The target is a Sce7726 family protein from Lactobacillales, or possibly one domain of it. Its binding site combines a helical face rich in lysine and arginine with neighbouring strands and loops.

Target sequence: MILDDKQIREILIKRLTTYNNCVIHEEVTVPCGKARADVVASNGHLIGYEIKSDVDSLYRLPSQIEEYDKAFEQNYIVVGEKFQDKVFDLVPNYWGIIVIKVSDEEGKGKLFFARKAKLNPKQSFRELIDFLSSNEIKYMVKETKGIYEDFTRTQIQGMVKWRLVQELEETLSKKKQLIFKKVVREVFKGKNVKEVYKNGLLL

Starting design, an 82-residue minibinder: MSLFQKLLEMSDDEIIEFIKENKDFLFSPALKDLFEEFYGIDLSGVPFSDVSEDDLYSYIDFLQAVADGQYQDFIPPDILER

Predicted structure:
């Protein structure tokens, strides 16, 4: 029996729902708008999952890898048995590989981690915080004492988003960049930026 | 409540002090090996006091990800529950 995209997606999501504090979204458009991720989850890092069932073409995979690498902190490809060997040559070594194998039980498959995802070395601070709106970023700069002092509050309030993000990427230490990354993960989980600050997550 | 569950309630500065107080576990060779596997950063043989700021914050990020359950399929349950 061959599992289609929907069946593989259901098996994946069932596994992800067993994870503590895991928030799952389907069909997530990346900030640049050039790609739509099949499944995105966060129970720590923001993780993208690309599904390629046995009946799918791999033609678009190179461009999808490029766009996932811009957006997510870790990435997995999720395949059936047909592609389980071939994908090792097709995705970067820091991508994880999940294989769904057909079970004897009706409509069920078994999920195996053929390779664990590593932290994505291609992701930039700029790409990650693009999930936040201009106003959310400006709120963070205003409310985090000492995070960014090169411009006045008035100057920051007047910046277009891409310029503000560029200035932050060029000036923030890795410690301070992590503050923004943590906010993105919490906002993805359904919190707004004010809630994240009220709960003290950023000290 | 496990040591990892306590991390979910802490700021970064609190986590740094918590690692210092629990180094035998939270900075153990086992966790440093997993950190290298997932983050590509080798801290073997590096005393906690000598960890660079960038690597320290990467390590904090790692411990928080473990606490959030991100790596639960790859870490023995007895480590996660300690």
């Amino acid at each position: 029996m061959i599992l289609d995209d929907k069946q593989i997606r259901e098996i994946l999501i069932k596994r992800l729902t067993t994870y503590n504090n895991c928030v799952i979204h389907e069909e997530v458009t990346v900030p640049c708008g050039k790609a739509r991720a099949d499944v995105v989850a966060s129970n720590g890092h923001l993780i993208g999952y690309e599904i390629k069932s046995d009946v799918d073409s791999l033609y678009r995979l190179p461009s999808q890898i490029e766009e996932y690498d811009k957006a997510f902190e870790q990435n997995y490809i999720v395949v059936g048995e047909k592609f389980q060997d071939k994908v090792f040559d097709l995705v970067p070594n820091y991508w994880g590989i999940i294989v769904i194998k057909v079970s004897d039980e009706e409509g069920k498959g078994k999920l195996f981690f053929a390779r664990k995802a590593k932290l994505n070395p291609k992701q930039s601070f700029r790409e990650l915080i693009d999930f936040l709106s201009s106003n959310e970023i400006k709120y963070m700069v205003k409310e985090t004492k000492g995070i960014y002092e090169d411009f006045t509050r008035t100057q920051i309030q007047g910046m277009v988003k891409w310029r503000l993000v560029q200035e932050l990427e060029e000036t923030l230490s890795k410690k301070k960049q992590l503050i923004f990354k943590k906010v993105v993960r919490e906002v993805f989980k359904g919190k707004n930026v004010k809630e994240v600050y009220k709960n003290g997550l950023l000290l | 409540m496990s040591l990892f569950q306590k991390l979910l309630e802490m700021s970064d500065d609190e986590i740094i002090e918590f690692i210092k107080e629990n180094k035998d576990f939270l900075f153990s060779p086992a966790l440093k090996d997993l950190f290298e596997e997932f983050y590509g950063i080798d801290l073997s043989g590096v005393p906690f006091s000598d960890v660079s700021e960038d690597d320290l914050y990467s390590y904090i990020d790692f411990l928080q990800a473990v606490a959030d359950g991100q790596y639960q399929d790859f870490i023995p349950p007895d480590i996660l529950e300690r």

All structures and outcomes here are computed with a structural model, so the effects are plausible but have not been measured.

At the start, the binder's fifth helix lies against the target helix running from Lys174 to Arg185. Its fourth helix meets target His45, Lys116 and Leu119, and its loop from Gly69 to Phe74 reaches target Tyr19, Asn43, His45 and Phe113. This design is the first lead, and each new design is made from, and compared with, the current lead.

## Design 1: Y57F

Y57F is predicted to be neutral and is not kept. Tyr57, in the binder's fifth helix, hydrogen-bonds to target Lys175 and rests against Lys175 and Leu178. Phenylalanine loses the bond but keeps the packing and extends it to Lys174, suggesting that the hydroxyl is dispensable.

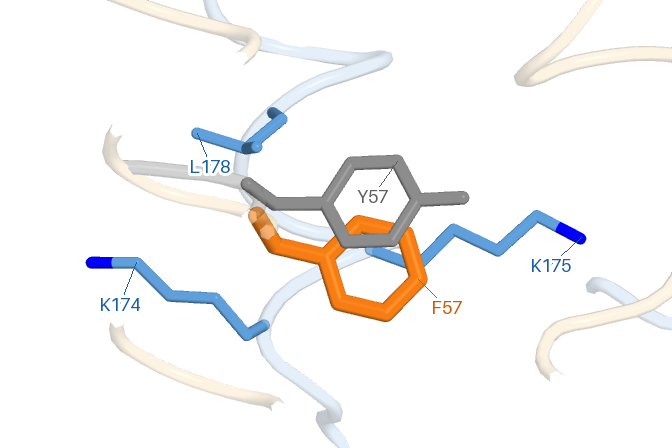
Y57F beside target Lys174, Lys175 and Leu178, with the old side chain in gray, the new one in orange and target residues in blue. These views use one predicted model apiece and draw its polar contacts as dashes; the text goes by what most predictions agree on, which may be fewer bonds.

## Design 2: Q64L

With Q64L, predicted affinity is about the same, and the lead stands. This fifth-helix glutamine hydrogen-bonds to target Lys182, which leucine only grazes. Binder Asp61 and Gln70 also lose bonds to target His45, perhaps offset by new contacts from binder Ser58 and Ala65.

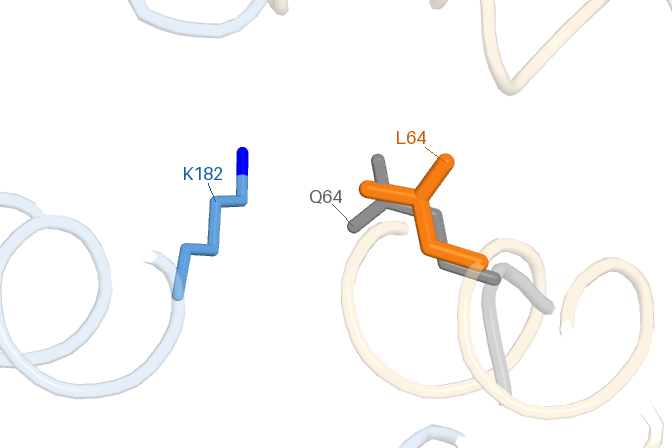
Q64L next to target Lys182.

## Design 3: Y57D/Q64M

Y57D/Q64M scores below the current lead and is dropped. The binder cannot be placed reliably, so its new contacts are unknown. Since phenylalanine is tolerated at position 57, losing the ring against target Lys175 and Leu178 is a plausible cause, although Q64M may contribute.

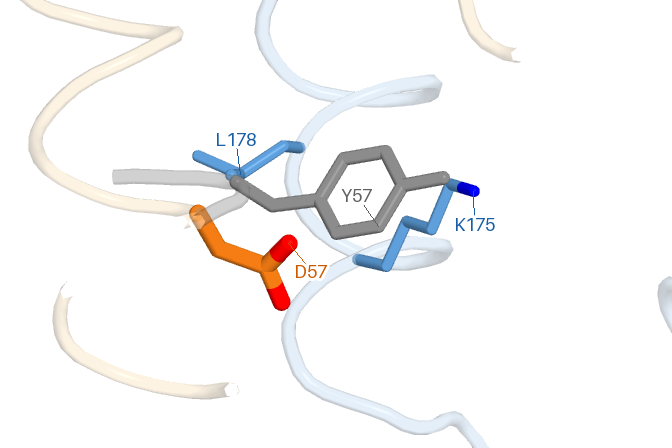
Y57D with target Lys175 and Leu178.

## Design 4: D54L/D68N

Predicted affinity is far lower for D54L/D68N, which is discarded. In the lead's fifth helix, Asp54 lies against target Lys174, while Asp68 skims the loops around target Asn21 and Asn43, as well as Lys189. Removing negative charge near lysines could be costly, but no dependable binding geometry emerges to test this.

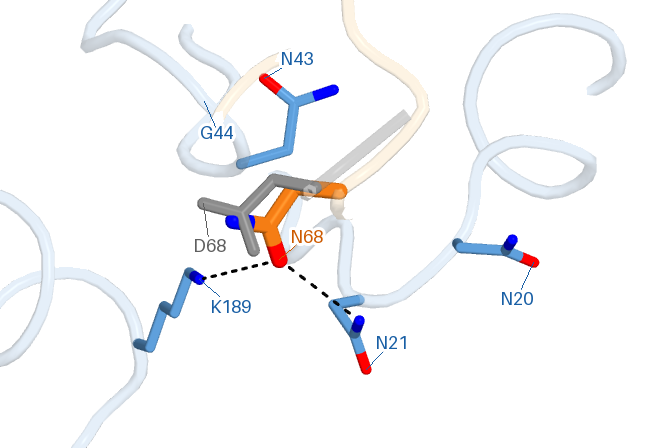
D68N among target Asn20, Asn21, Asn43, Gly44 and Lys189.

## Design 5: Y39R/Q72R

Y39R/Q72R is predicted to be deleterious and is not retained. In the lead, fourth-helix Tyr39 hydrogen-bonds to target His45 and contacts Leu119, while binder loop residue Gln72 leans on target Tyr19. The variant's placement is uncertain. Arginines may replace these contacts poorly, or be repelled by an already basic site.

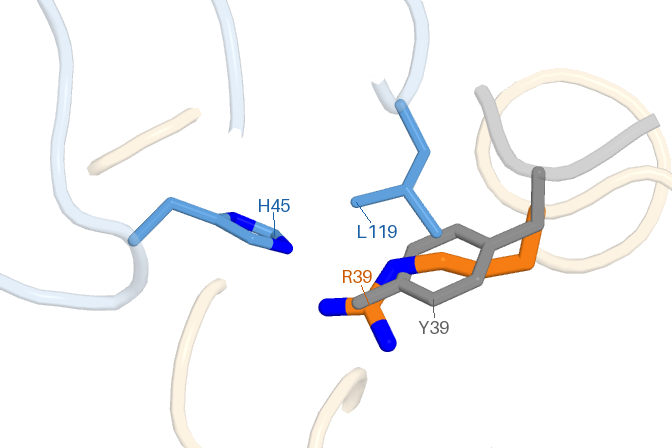
Y39R with target His45 and Leu119.

## Design 6: D68I/G69N/D73M

D68I/G69N/D73M scores level with the current lead, which stays. The binder shifts, with Ile68 settling against target Asn43 and Gly44, and Asn69 hydrogen-bonding to Asn43 and the Gly44 backbone. Binder Met73, however, gives up the aspartate's salt bridge to target Arg15 and its contacts with Tyr19 and Phe113. Gains and losses may cancel.

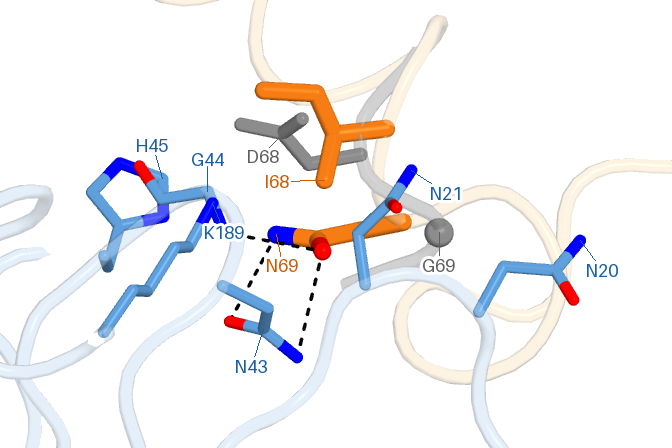
D68I and G69N near target Asn21, Asn43, Gly44 and His45.

## Design 7: D12F/L34K

With D12F/L34K the modelled interaction gets much stronger, and this design becomes the current lead. In the binder's second helix, position 12 trades a salt bridge with target Lys182 for packing against Leu178. Fourth-helix Leu34 has no stable target contact, and its replacement sits near the like-charged target Lys116. Covering nonpolar surface with Phe12 is thus the likelier explanation, though neither mutation is tested alone. Binder Asp68 also gains hydrogen bonds to target Asn21 and the Gly44 backbone.

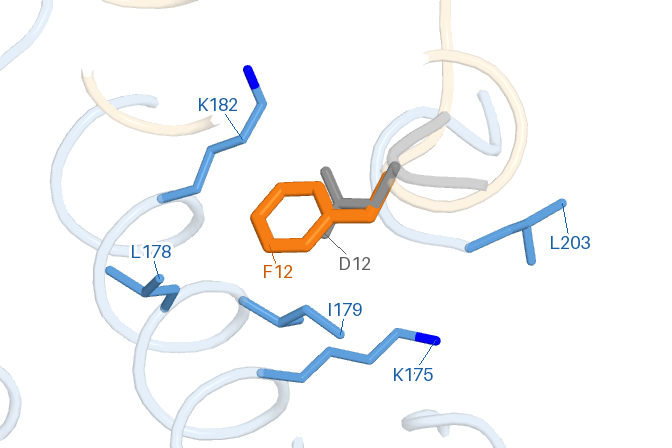
D12F with target Lys175, Leu178, Ile179, Lys182 and Leu203.

## Design 8: F18E/A65S/A67G

Predicted affinity is higher with F18E/A65S/A67G, and all three mutations are carried forward. Position 18, in the second helix, has no lasting target contact before or after. In the fifth helix, Ser65 lies against target Gly44 as alanine did, and position 67 stays peripheral. Binder Phe12 adds packing against target Ile179, but the contacts do not clearly explain the gain.

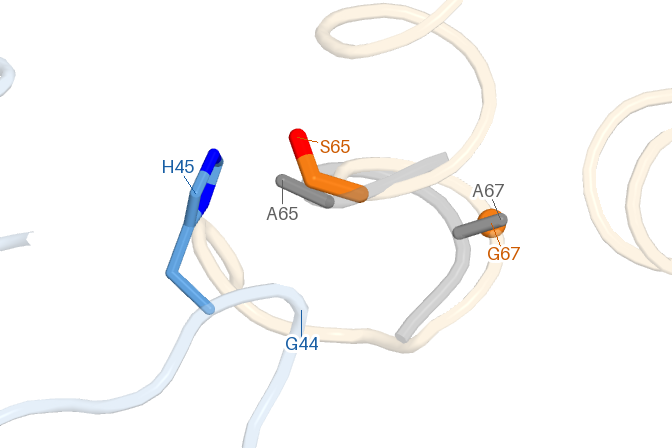
A65S and A67G with target Gly44 and His45.

## Design 9: Q70G

Q70G is predicted to be beneficial and joins the lead. Binder loop residue Gln70 presses against target Asn43, Gly44, His45 and Ile47 and hydrogen-bonds to His45 and Gln74, whereas glycine merely brushes Asn43 and Gly44. Binder Asp61 and Asp68 lose hydrogen bonds too. In exchange, binder Ser65 packs against His45 and binder Tyr71 bonds to it, so glycine may give its neighbours the room or flexibility to fit better.

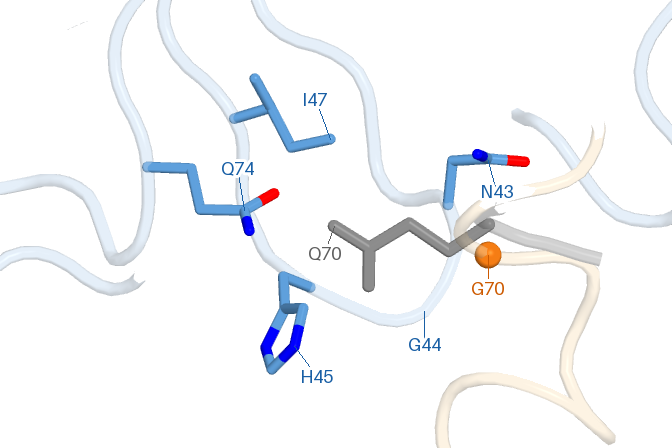
Q70G beside target Asn43, Gly44, His45, Ile47 and Gln74.

## Design 10: L8R/M10L/Y71K

The modelled interaction gets weaker with L8R/M10L/Y71K, and the lead is unchanged. Binder positions 8 and 10 remain at the fringe of the interface. Lys71 keeps a hydrogen bond to target His45 but loses the tyrosine's packing there and its bond to Gln74. The missing ring is a reasonable suspect, though binder Glu37, Gln64 and Ser65 also lose hydrogen bonds.

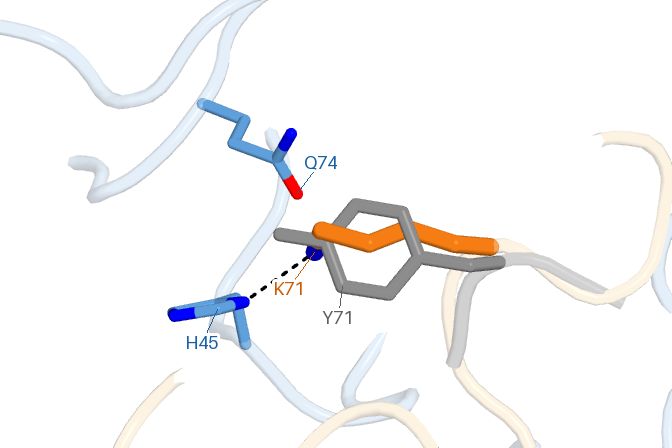
Y71K with target His45 and Gln74.

## Design 11: D54S/G69Q/Y71I

D54S/G69Q/Y71I scores far below the current lead and is set aside. In the lead, Asp54 meets target Lys174, the Gly69 backbone bonds to target Asn43, and Tyr71 engages target His45 and Gln74. Disturbing these separate patches together may be too much, but without a trustworthy complex no single mutation can be blamed.

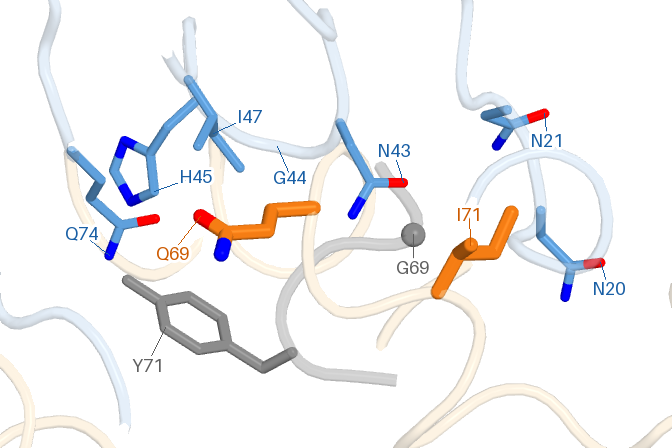
G69Q and Y71I laid onto the earlier design's pose, near target Asn43, Gly44, His45 and Gln74.

## Design 12: F12L

F12L leaves predicted affinity essentially unchanged, so Phe12 stays. In the current lead its ring rests on target Lys175. Leucine keeps that contact and reaches Leu203, while binder Tyr39 loses its bond to target His45. Nonpolar bulk seems sufficient here, without an aromatic ring.

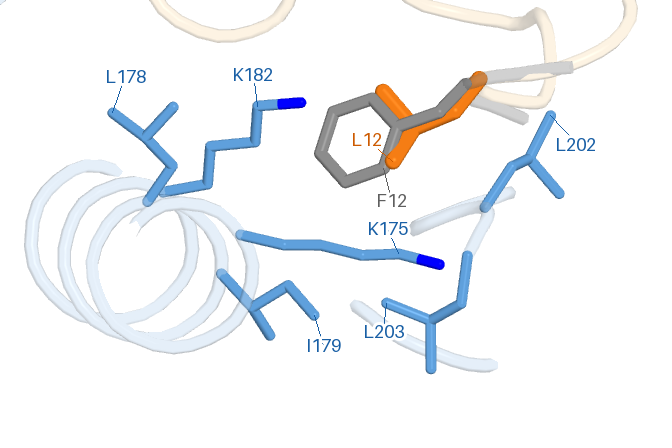
F12L with target Lys175, Leu178, Ile179 and Leu203.

## Design 13: L8I/F12Y/D61G

L8I/F12Y/D61G is predicted to be neutral and is not adopted. Binder Ile8 stays marginal, and Tyr12 spreads over target Lys175, Leu178 and Ile179. Fifth-helix Gly61 loses the aspartate's salt bridge to target Arg185 and most of its contact with Leu178. Either that bridge matters little, or new packing by binder Tyr12, Tyr57 and Ile60 compensates.

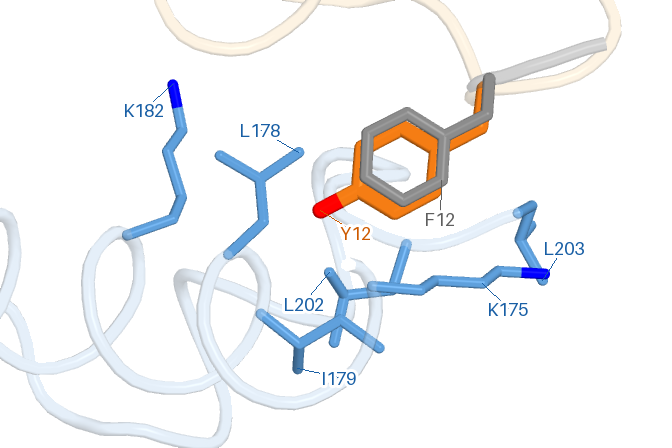
F12Y with target Lys175, Leu178, Ile179 and Lys182.

## Design 14: D54Y/Y57D/D61L

With D54Y/Y57D/D61L the modelled interaction gets far weaker, and the lead is kept. These mutations rewrite the fifth-helix face that meets target Lys174, Lys175, Leu178 and Arg185. No reliable arrangement is found, so it is only an inference that the original pattern of acids flanking a ring suits this basic helix better.

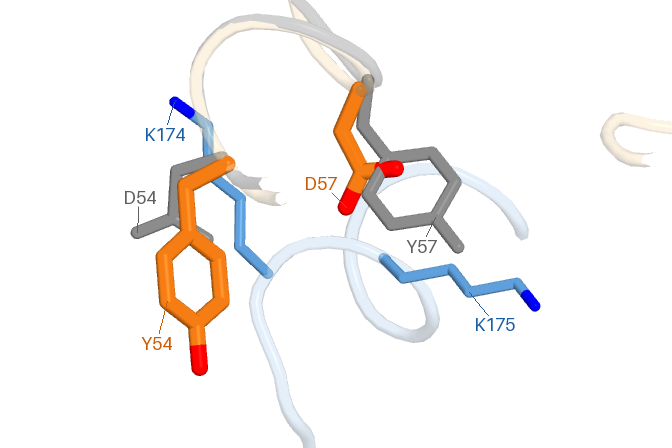
D54Y and Y57D with target Lys174 and Lys175.

## Design 15: E9Q/S49D/G70Q

Predicted affinity is lower for E9Q/S49D/G70Q, which is not kept. Binder Gln9 and Asp49 make no persistent target contact. Restored Gln70 recovers its network around target His45 and Gln74, but binder Ser65 loses its packing against His45, and Tyr71 loses both packing and a hydrogen bond there. This mirrors design 9 and suggests that glutamine displaces more useful contacts, although the other mutations may contribute.

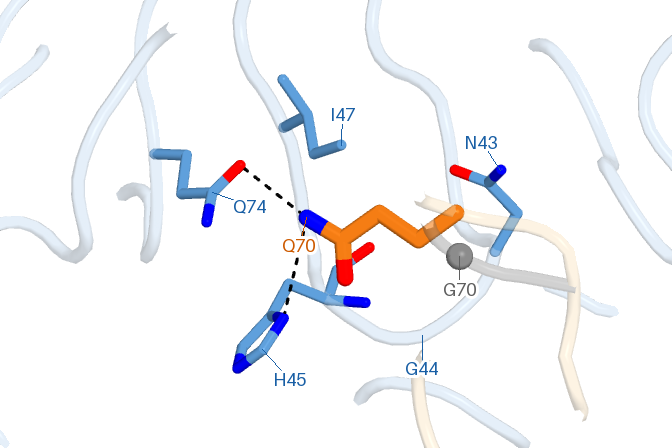
G70Q beside target Asn43, Gly44, His45, Ile47 and Gln74.

## Final design and target preferences

The best design is design 9, which carries D12F/F18E/L34K/A65S/A67G/Q70G and has a far higher predicted affinity than the start.

Final sequence: MSLFQKLLEMSFDEIIEEIKENKDFLFSPALKDKFEEFYGIDLSGVPFSDVSEDDLYSYIDFLQSVGDGGYQDFIPPDILER

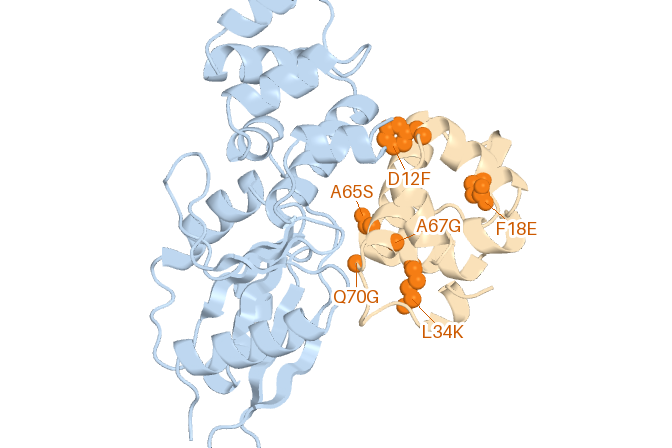
The whole final complex, with the target in pale blue, the binder in pale orange and side chains that differ from the start as orange spheres.

Along the target's basic helix, the predictions favor nonpolar packing bordered by acidic and polar groups. Binder position 12 suits a bulky, largely hydrophobic residue such as phenylalanine, leucine or tyrosine, and position 57 accepts tyrosine or phenylalanine against target Lys175. Binder Asp54 is worth keeping, since every design that replaces it scores far lower, though always with other mutations present. The polar bonds of binder Asp61 and Gln64 appear more negotiable.

Around target His45, the predictions favor glycine at binder position 70, with a small residue at 65 and tyrosines at 39 and 71. Binder Glu37, Phe38 and Phe74 hold the patch around target Lys116 but are never varied. Binder Asp73 pairs with target Arg15, and its loss is tolerated in a design that gains contacts nearby.

The changes to avoid are glutamine at 70 and, on the less direct evidence of combined mutations, aspartate at 57, loss of the rings at 39 or 71, and positive charges in place of residues that contact His45.